Designing a small binder for a bacterial Aha1-like domain

The target is a bacterial protein with an Activator of Hsp90 ATPase homologue 1/2-like C-terminal domain. The binding site lies between a helix and neighbouring strands, bordered by loops.

Target sequence: MIDGGRTDRAERFIATSPEEVWAAQTDPDRLVRWLPPDDATMEVLAFDPTPGGAYRLRLTFTETGVGKTQADTDEVHGRFVALDEPTRIVQEVDFVSTDDAYAGTMCMTWDHIAAAGGTKVSVTAKNVPPGIDRAVHEAALASSLAKLAAEVGG

Starting binder, 86 residues: SSDSALYPGLTEEEIKEIRKEFEEAFEKAAKENKSEREIFEELRRVIEKLEGRGFDELNLYRIGFRAMRREFRGTFHAFTPAFLFQ

Backbone model:
């Protein structure tokens, strides 16, 4: 039996078109509304949705470190790998750490498959740093899909 | 300020109770100098405990992630990109 390695995944039916899902994921003015967690705001520093194009996001957390007043930002760095409008986005996300269990480049694939009444949106992650708990990460992906669904009204 | 709008289906009192459970667990983990792996295990342990009391798993993960970020942000950058959006 061939083990293809760890794949963390979630999926959700969203009652809108693949084109609307695509637009919510590829328009930076929309991304800032749904992508950040509830305790942060987000800036888009770079966003080139073409193969090899960079994306860089900055999060500013509103409720962190009791007594802290600065350094409550963090940045997500990555790149687009493939874009097949409106059905598929492949991205890489960089994890930087001195602990190898939490370092590397994760590959995320979003699929938008037309179905009756809407779109089945699937997200899969490969090359997940092994220190990241699978069940926790899959819950995080499911949360992102719920926020995407709310953004597009479905 | 009120967090009830962020977690549909939970009262302010329930949110405070859930948050306290996570905060206490993570404060203890920090004092014991637990590893990042052990902190993820603590997250899952608290979720299983509270899920057994009838709280919705997705709300528990969201409140737990927020408590984890509050306690460990700036220390555990290695796993935050996957969780920065939850």
């Amino acid at each position: 039996m061939i083990d293809g390695g760890r794949t963390d995944r979630a999926e959700r039916f969203i009652a809108t078109s693949p084109e609307e899902v695509w637009a919510a994921q590829t328009d930076p003015d929309r991304l800032v509304r749904w992508l950040p967690p509830d305790d942060a705001t987000m800036e888009v520093l770079a966003f080139d949705p073409t193969p090899g194009g960079a994306y860089r996001l900055r999060l500013t957390f509103t409720e962190t470190g009791v007594g802290k007043t600065q350094a409550d930002t963090d940045e997500v760095h990555g790149r687009f790998v493939a874009l097949d409008e409106p059905t598929r986005i492949v991205q890489e996300v960089d994890f930087v750490s001195t602990d190898d269990a939490y370092a590397g480049t994760m590959c995320m694939t979003w699929d938008h498959i037309a179905a009756a009444g809407g779109t089945k949106v699937s997200v899969t992650a490969k090359n997940v740093p092994p220190g990241i708990d699978r069940a926790v990460h899959e819950a995080a992906l499911a949360s992102s899909l719920a926020k995407l669904a709310a953004e597009v009204g479905g | 300020s009120s967090d009830s709008a962020l977690y549909p289906g939970l009262t302010e009192e329930e949110i405070k109770e859930i948050r306290k459970e996570f905060e206490e667990a993570f404060e203890k983990a920090a004092k014991e100098n637990k590893s990042e792996r052990e902190i993820f295990e603590e997250l899952r342990r608290v979720i299983e405990k509270l899920e057994g009391r009838g709280f919705d798993e997705l709300n528990l993960y969201r409140i737990g992630f927020r408590a984890m970020r509050r306690e460990f942000r700036g220390t555990f950058h290695a796993f935050t990109p996957a969780f920065l959006f939850q």

All structures and binding changes here are a model's predictions, not observations. Each variant is built on, and compared with, the best binder so far, called the working design. Mutations are always in the binder, and three-letter names denote target residues unless marked as the binder's.

Arginine 70, in the binder's third helix, makes a backbone hydrogen bond with Gly65. Would mutating arginine 70 to aspartate tighten or loosen the grip? Loosen it greatly, the model predicts. No reliable pose emerges, perhaps because the new negative charge repels nearby Glu63.

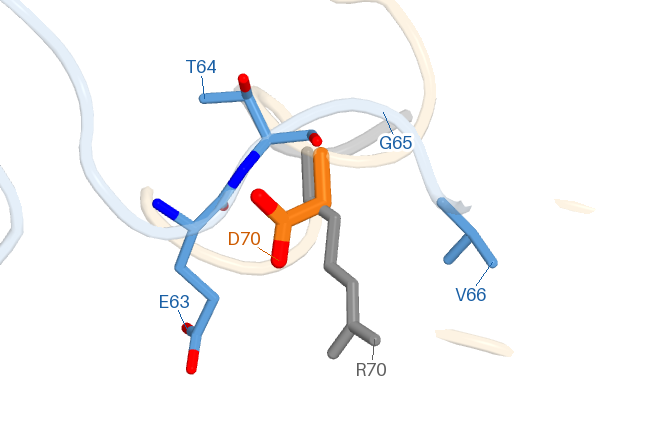
Arginine 70 to aspartate near Glu63 and Gly65, with the old side chain gray, the new one orange and target residues blue. Throughout, dashed lines are the polar contacts of just the one model drawn; the text follows the consensus of the predictions, so the two can differ.

Glutamate 36, early in the second helix, rests against Tyr102. Does glutamate 36 to proline make a better binder? Yes, a far better one by prediction, and it becomes the working design. Proline keeps that contact, while the binder's His77 and Thr80 now reach Asp74. Its rigid ring may steady the start of the helix.

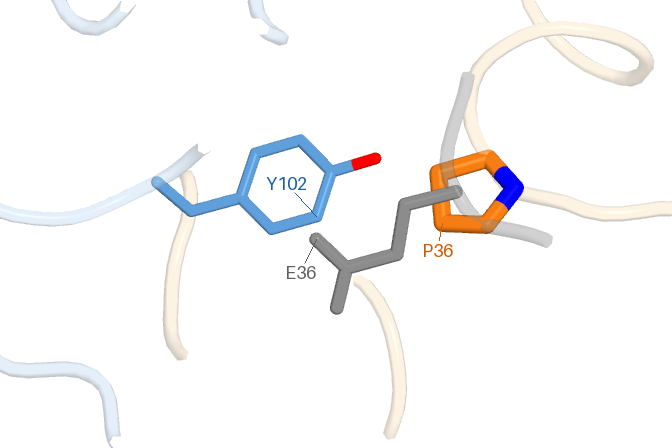
Glutamate 36 to proline beside Tyr102.

Threonine 80, in the third helix, hydrogen-bonds to Asp74, and the terminal glutamine 86 touches Ala140, Ser143 and Ser144. Do threonine 80 to leucine and glutamine 86 to asparagine weaken or strengthen the grip? They strengthen it in the model, and both join the working design. Leucine only grazes Asp74, and asparagine retains just Ala140. The binder's Arg73 gains a hydrogen bond to Glu63's backbone, but the contacts do not clearly explain the improvement or credit either mutation.

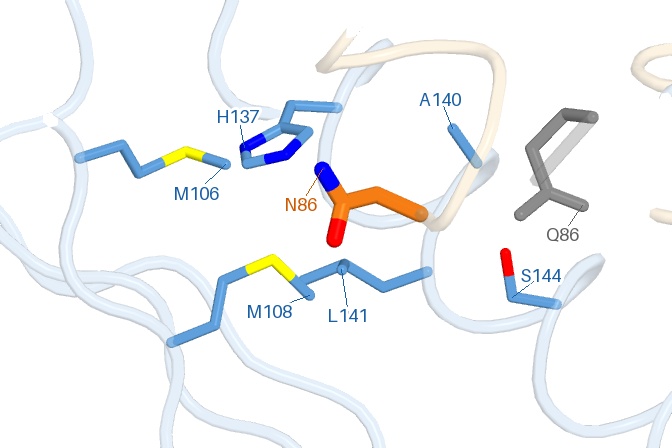
Glutamine 86 to asparagine near His137, Ala140 and Ser144.

In the third helix, leucine 58 lies against Ala142 and Ser143, while arginine 62 hydrogen-bonds to Ser143 and touches Lys147. What's the likely effect of leucine 58 to isoleucine with arginine 62 to lysine? A large predicted loss in binding. The pose shifts, isoleucine has no lasting contact, and lysine merely brushes Asp38. Shape and reach probably matter here beyond greasiness and charge.

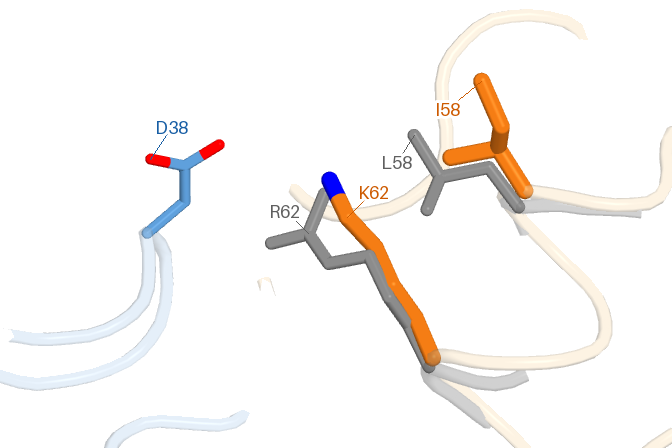
Leucine 58 to isoleucine and arginine 62 to lysine, with Asp38.

Proline 81, late in the third helix, nestles against Val76, Val93 and Phe95. In the model, does proline 81 to phenylalanine tighten or loosen the complex? It loosens it sharply. Phenylalanine finds no stable partner, suggesting that this hydrophobic patch suits proline's compact ring or the backbone shape it imposes.

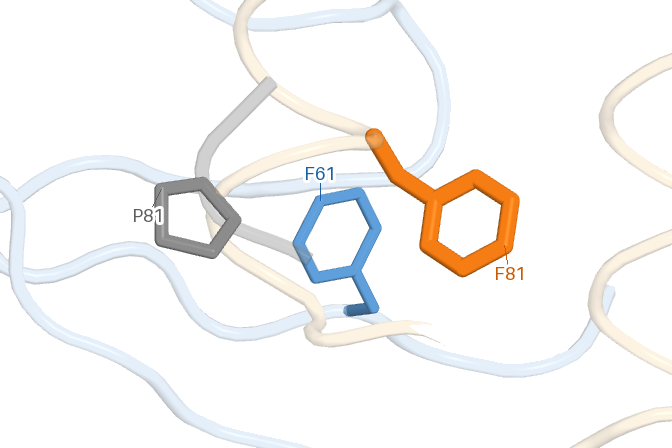
Proline 81 to phenylalanine, with Phe61.

Phenylalanine 40, in the second helix, covers Ile132, Asp133 and Val136, and proline 81 sits on the strands. How does phenylalanine 40 to leucine with proline 81 to valine compare with the working design? Its predicted affinity falls far short. In a shifted pose, leucine meets Tyr102 and valine keeps only Val93. Two hydrophobic anchors seem disturbed at once.

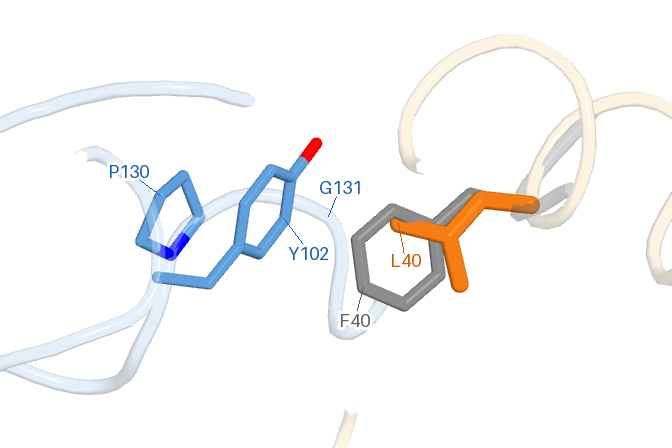
Phenylalanine 40 to leucine near Tyr102, Pro130 and Gly131.

Glycine 74, in the third helix, has no regular target contact, and asparagine 86 touches Ala140. Would glycine 74 to phenylalanine with asparagine 86 to methionine tighten or loosen the grip? Loosen it considerably, by prediction. Phenylalanine skims Thr98 and methionine keeps Ala140, but the binder moves and its Phe40 and Leu43 leave Val136. Bulk in place of glycine may force the move.

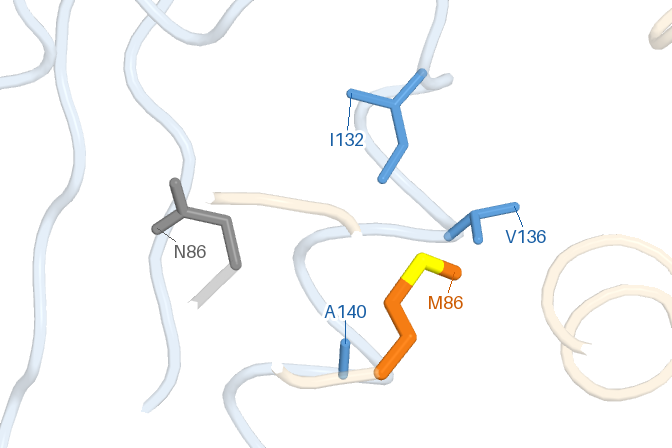
Asparagine 86 to methionine near Ile132, Val136 and Ala140.

Leucine 84, near the binder's end, presses on Leu59. Does leucine 84 to asparagine make a better binder? No, a much worse one in the model. Asparagine holds no consistent contact, plausibly because a polar amide suits this greasy surface poorly.

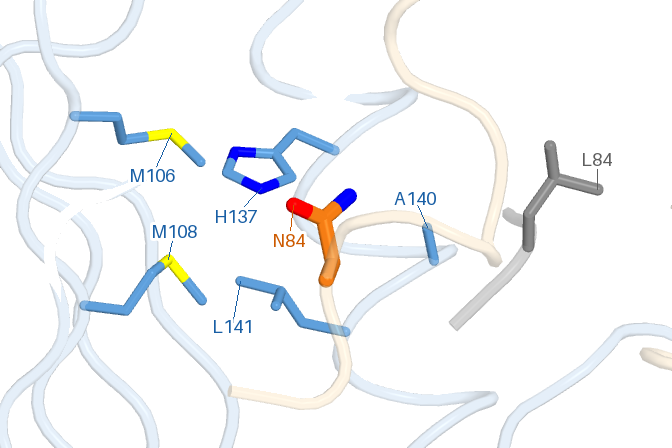
Leucine 84 to asparagine near Met106, Met108 and Leu141.

Asparagine 86 touches only Ala140. Does asparagine 86 to phenylalanine weaken or strengthen the grip? Neither, the predicted grip is essentially unchanged, and asparagine stays. The ring spreads over Val136, Ala139, Ala140 and Ser143, but the binder's Phe65 loses Ala140 and its Arg66 loses a salt bridge, so gains and losses may cancel.

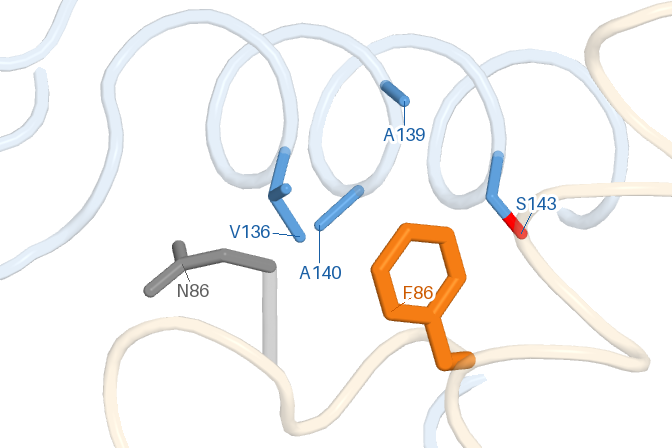
Asparagine 86 to phenylalanine with Val136, Ala139, Ala140 and Ser143.

Arginine 66, in the third helix, touches Asp39 and forms a salt bridge with Glu63. What's the likely effect of arginine 66 to glycine? No real change in predicted binding, so arginine stays. Glycine hardly reaches Asp39, but the binder's Arg70 takes over the bridge to Glu63, which probably compensates.

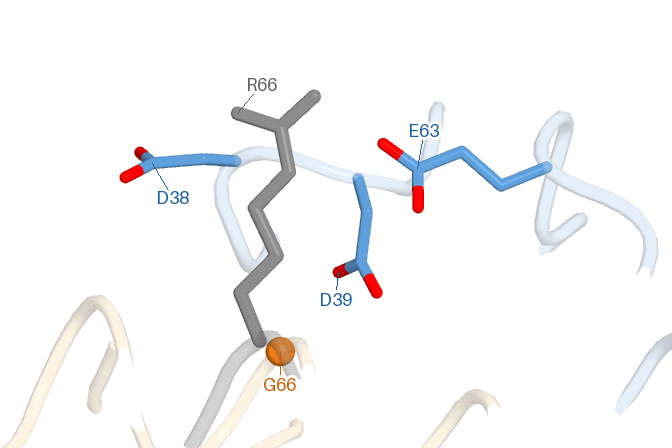
Arginine 66 to glycine near Asp38, Asp39 and Glu63.

Tyrosine 61, in the third helix, leans on Val136 and Ala139, while arginine 70 now just grazes Glu63, Thr64 and Gly65. In the model, do tyrosine 61 to leucine and arginine 70 to glutamine tighten or loosen the complex? They loosen it markedly. Glutamine hydrogen-bonds to Glu63, but leucine keeps only Ala139. Lost cover on Val136 or lost positive charge could be responsible.

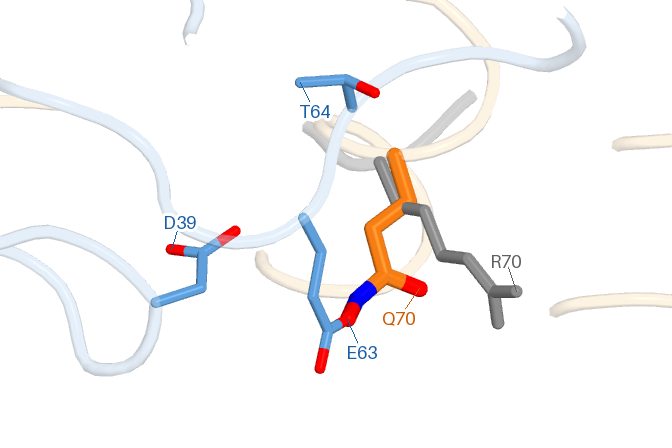
Arginine 70 to glutamine near Asp39, Glu63 and Thr64.

Arginine 44, in the second helix, forms a salt bridge with Asp133 and touches Val136, while leucine 80 brushes Asp74. How does arginine 44 to valine with leucine 80 to alanine compare in affinity? It is predicted to match the working design closely and is not adopted. Valine scarcely meets Val136 and alanine loses contact. New contacts from the binder's Ala82 and Phe83 may offset the missing bridge.

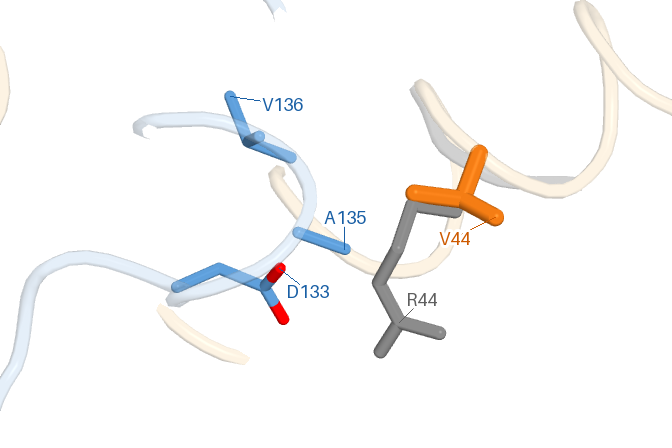
Arginine 44 to valine near Asp133, Ala135 and Val136.

Arginine 73, in the third helix, lies against Phe61 and Asp72 and hydrogen-bonds to Glu63's backbone, while leucine 84 meets Leu59. Would arginine 73 to histidine with leucine 84 to valine tighten or loosen the grip? Loosen it substantially, the model says. Histidine makes only glancing contacts, and valine moves to Ile132. Both may be too short for their original partners.

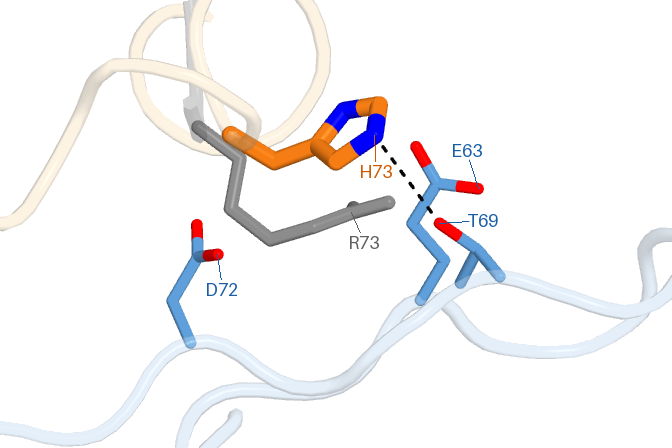
Arginine 73 to histidine near Glu63, Thr69 and Asp72.

Phenylalanine 40 covers Ile132, Asp133 and Val136. Does phenylalanine 40 to tyrosine make a better binder? No, it is predicted to be far worse. Tyrosine touches the same three residues, so its contacts do not explain the loss. The added hydroxyl may be costly to bury, and the binder's Leu6, Arg44 and Leu58 each lose a contact.

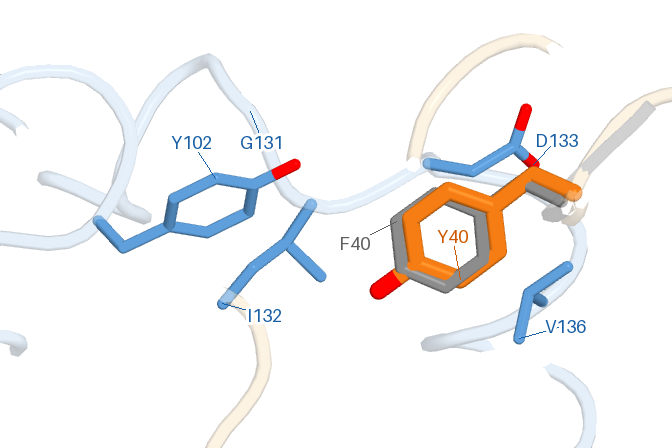
Phenylalanine 40 to tyrosine with Ile132, Asp133 and Val136.

Leucine 84 rests on Leu59. Does leucine 84 to glutamine weaken or strengthen the grip? It greatly weakens the modelled grip, although glutamine touches Leu59 and Val76 and hydrogen-bonds to Asp74. As with asparagine, placing an amide among hydrophobic residues probably costs more than it returns.

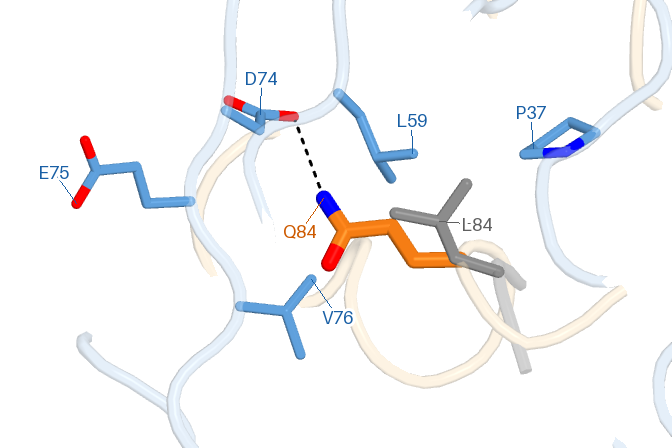
Leucine 84 to glutamine with Leu59, Asp74 and Val76.

Phenylalanine 65, in the third helix, spans Val136 and Ala140, and leucine 80 skims Asp74. What's the likely effect of phenylalanine 65 to leucine with leucine 80 to tyrosine? A large computed loss in binding. Tyrosine reaches Phe95 and Ile132, but leucine gives up Ala140. Thinner cover on the target helix or crowding by tyrosine could account for it.

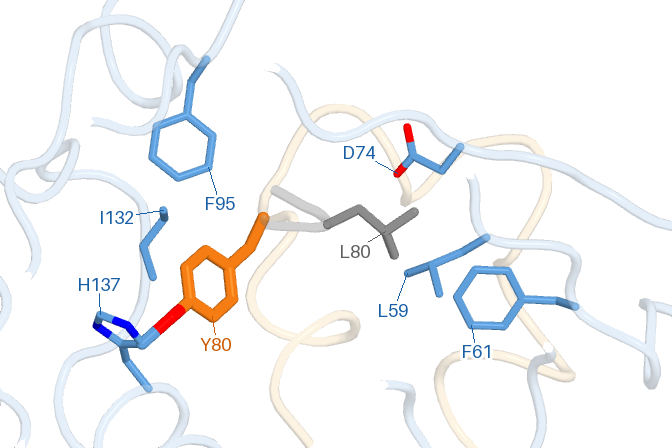
Leucine 80 to tyrosine near Asp74, Phe95 and Ile132.

Phenylalanine 85, ending the third helix, sits against Leu35, Leu57 and Val76, and asparagine 86 against Ala140. In the model, do phenylalanine 85 to valine and asparagine 86 to glutamine tighten or loosen the complex? They loosen it severely. Glutamine keeps Ala140, but valine manages only a backbone hydrogen bond to Ser144, probably leaving a hydrophobic pocket unfilled.

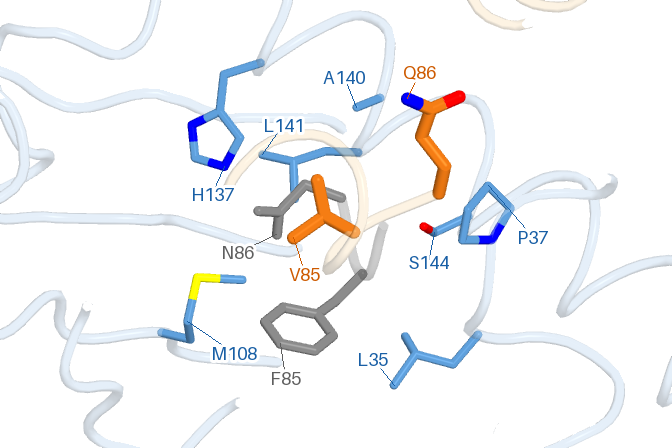
Phenylalanine 85 to valine and asparagine 86 to glutamine near Leu35, Ala140 and Ser144.

Arginine 66 touches Asp39 and pairs with Glu63, while proline 81 meets Val76, Val93 and Phe95. How does arginine 66 to asparagine with proline 81 to isoleucine compare with the working design? Its predicted affinity is far lower. The pose changes, with asparagine hydrogen-bonding to Asp39 and isoleucine finding no firm contact. Since position 66 tolerates glycine, losing proline is the likelier cause.

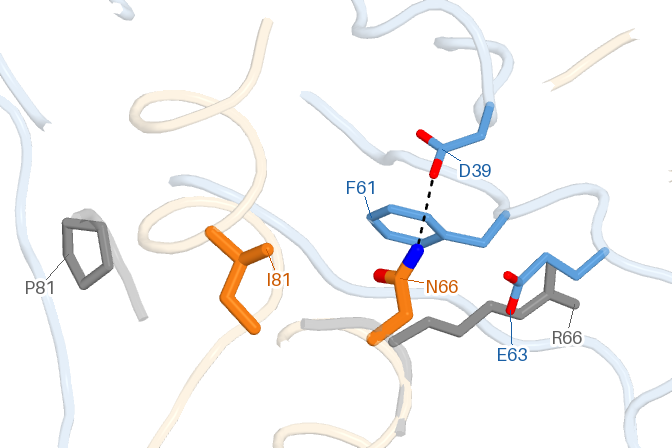
Arginine 66 to asparagine and proline 81 to isoleucine, with Asp39, Phe61 and Glu63.

Phenylalanine 65 rests on Val136 and Ala140, and proline 81 on the strands. Would phenylalanine 65 to isoleucine with proline 81 to valine tighten or loosen the grip? Loosen it greatly, by prediction. The binder shifts and neither new residue keeps steady contact, suggesting that these branched side chains replace the rings poorly.

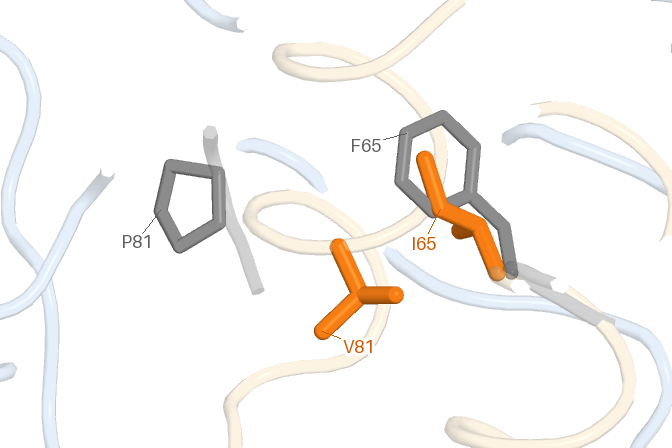
Phenylalanine 65 to isoleucine and proline 81 to valine, with no target residues drawn.

The best design overall carries glutamate 36 to proline, threonine 80 to leucine and glutamine 86 to asparagine. It is predicted to bind far better than the start, with a confidently modelled interface.

Final sequence: SSDSALYPGLTEEEIKEIRKEFEEAFEKAAKENKSPREIFEELRRVIEKLEGRGFDELNLYRIGFRAMRREFRGTFHAFLPAFLFN

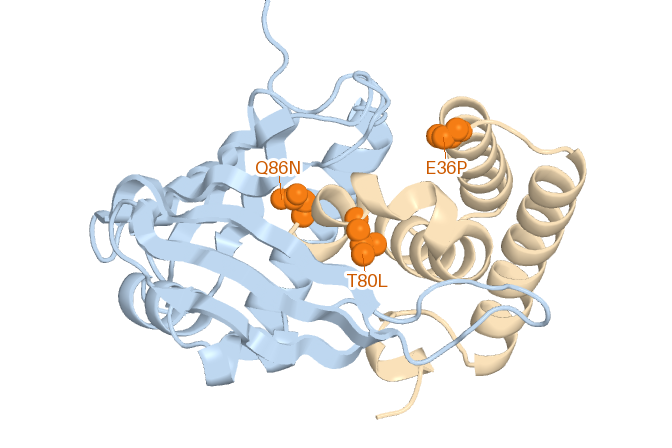
The final complex, with the target pale blue, the binder pale orange and side chains that differ from the start as orange spheres.

What does this target want from a binder? The predictions favor closely fitted hydrophobic side chains. The binder's Phe40, Tyr61 and Phe65 cover the target helix around Val136, while its Pro81, Leu84 and Phe85 engage the strands. Proline at binder position 36 gives the largest gain. Around the edges, the binder's Leu58 and Arg62 meet Ser143, and its Arg69 and Arg73 face acidic loops. Support for positions 58, 61, 62, 65, 73 and 85 comes only from paired mutations, and position 69 is untested.

Binder positions 44, 66, 80 and 86 appear more forgiving. The predictions argue against aspartate at 70, tyrosine at 40, amides at 84 and replacing proline at 81, and they show that extra contacts alone need not improve modelled binding.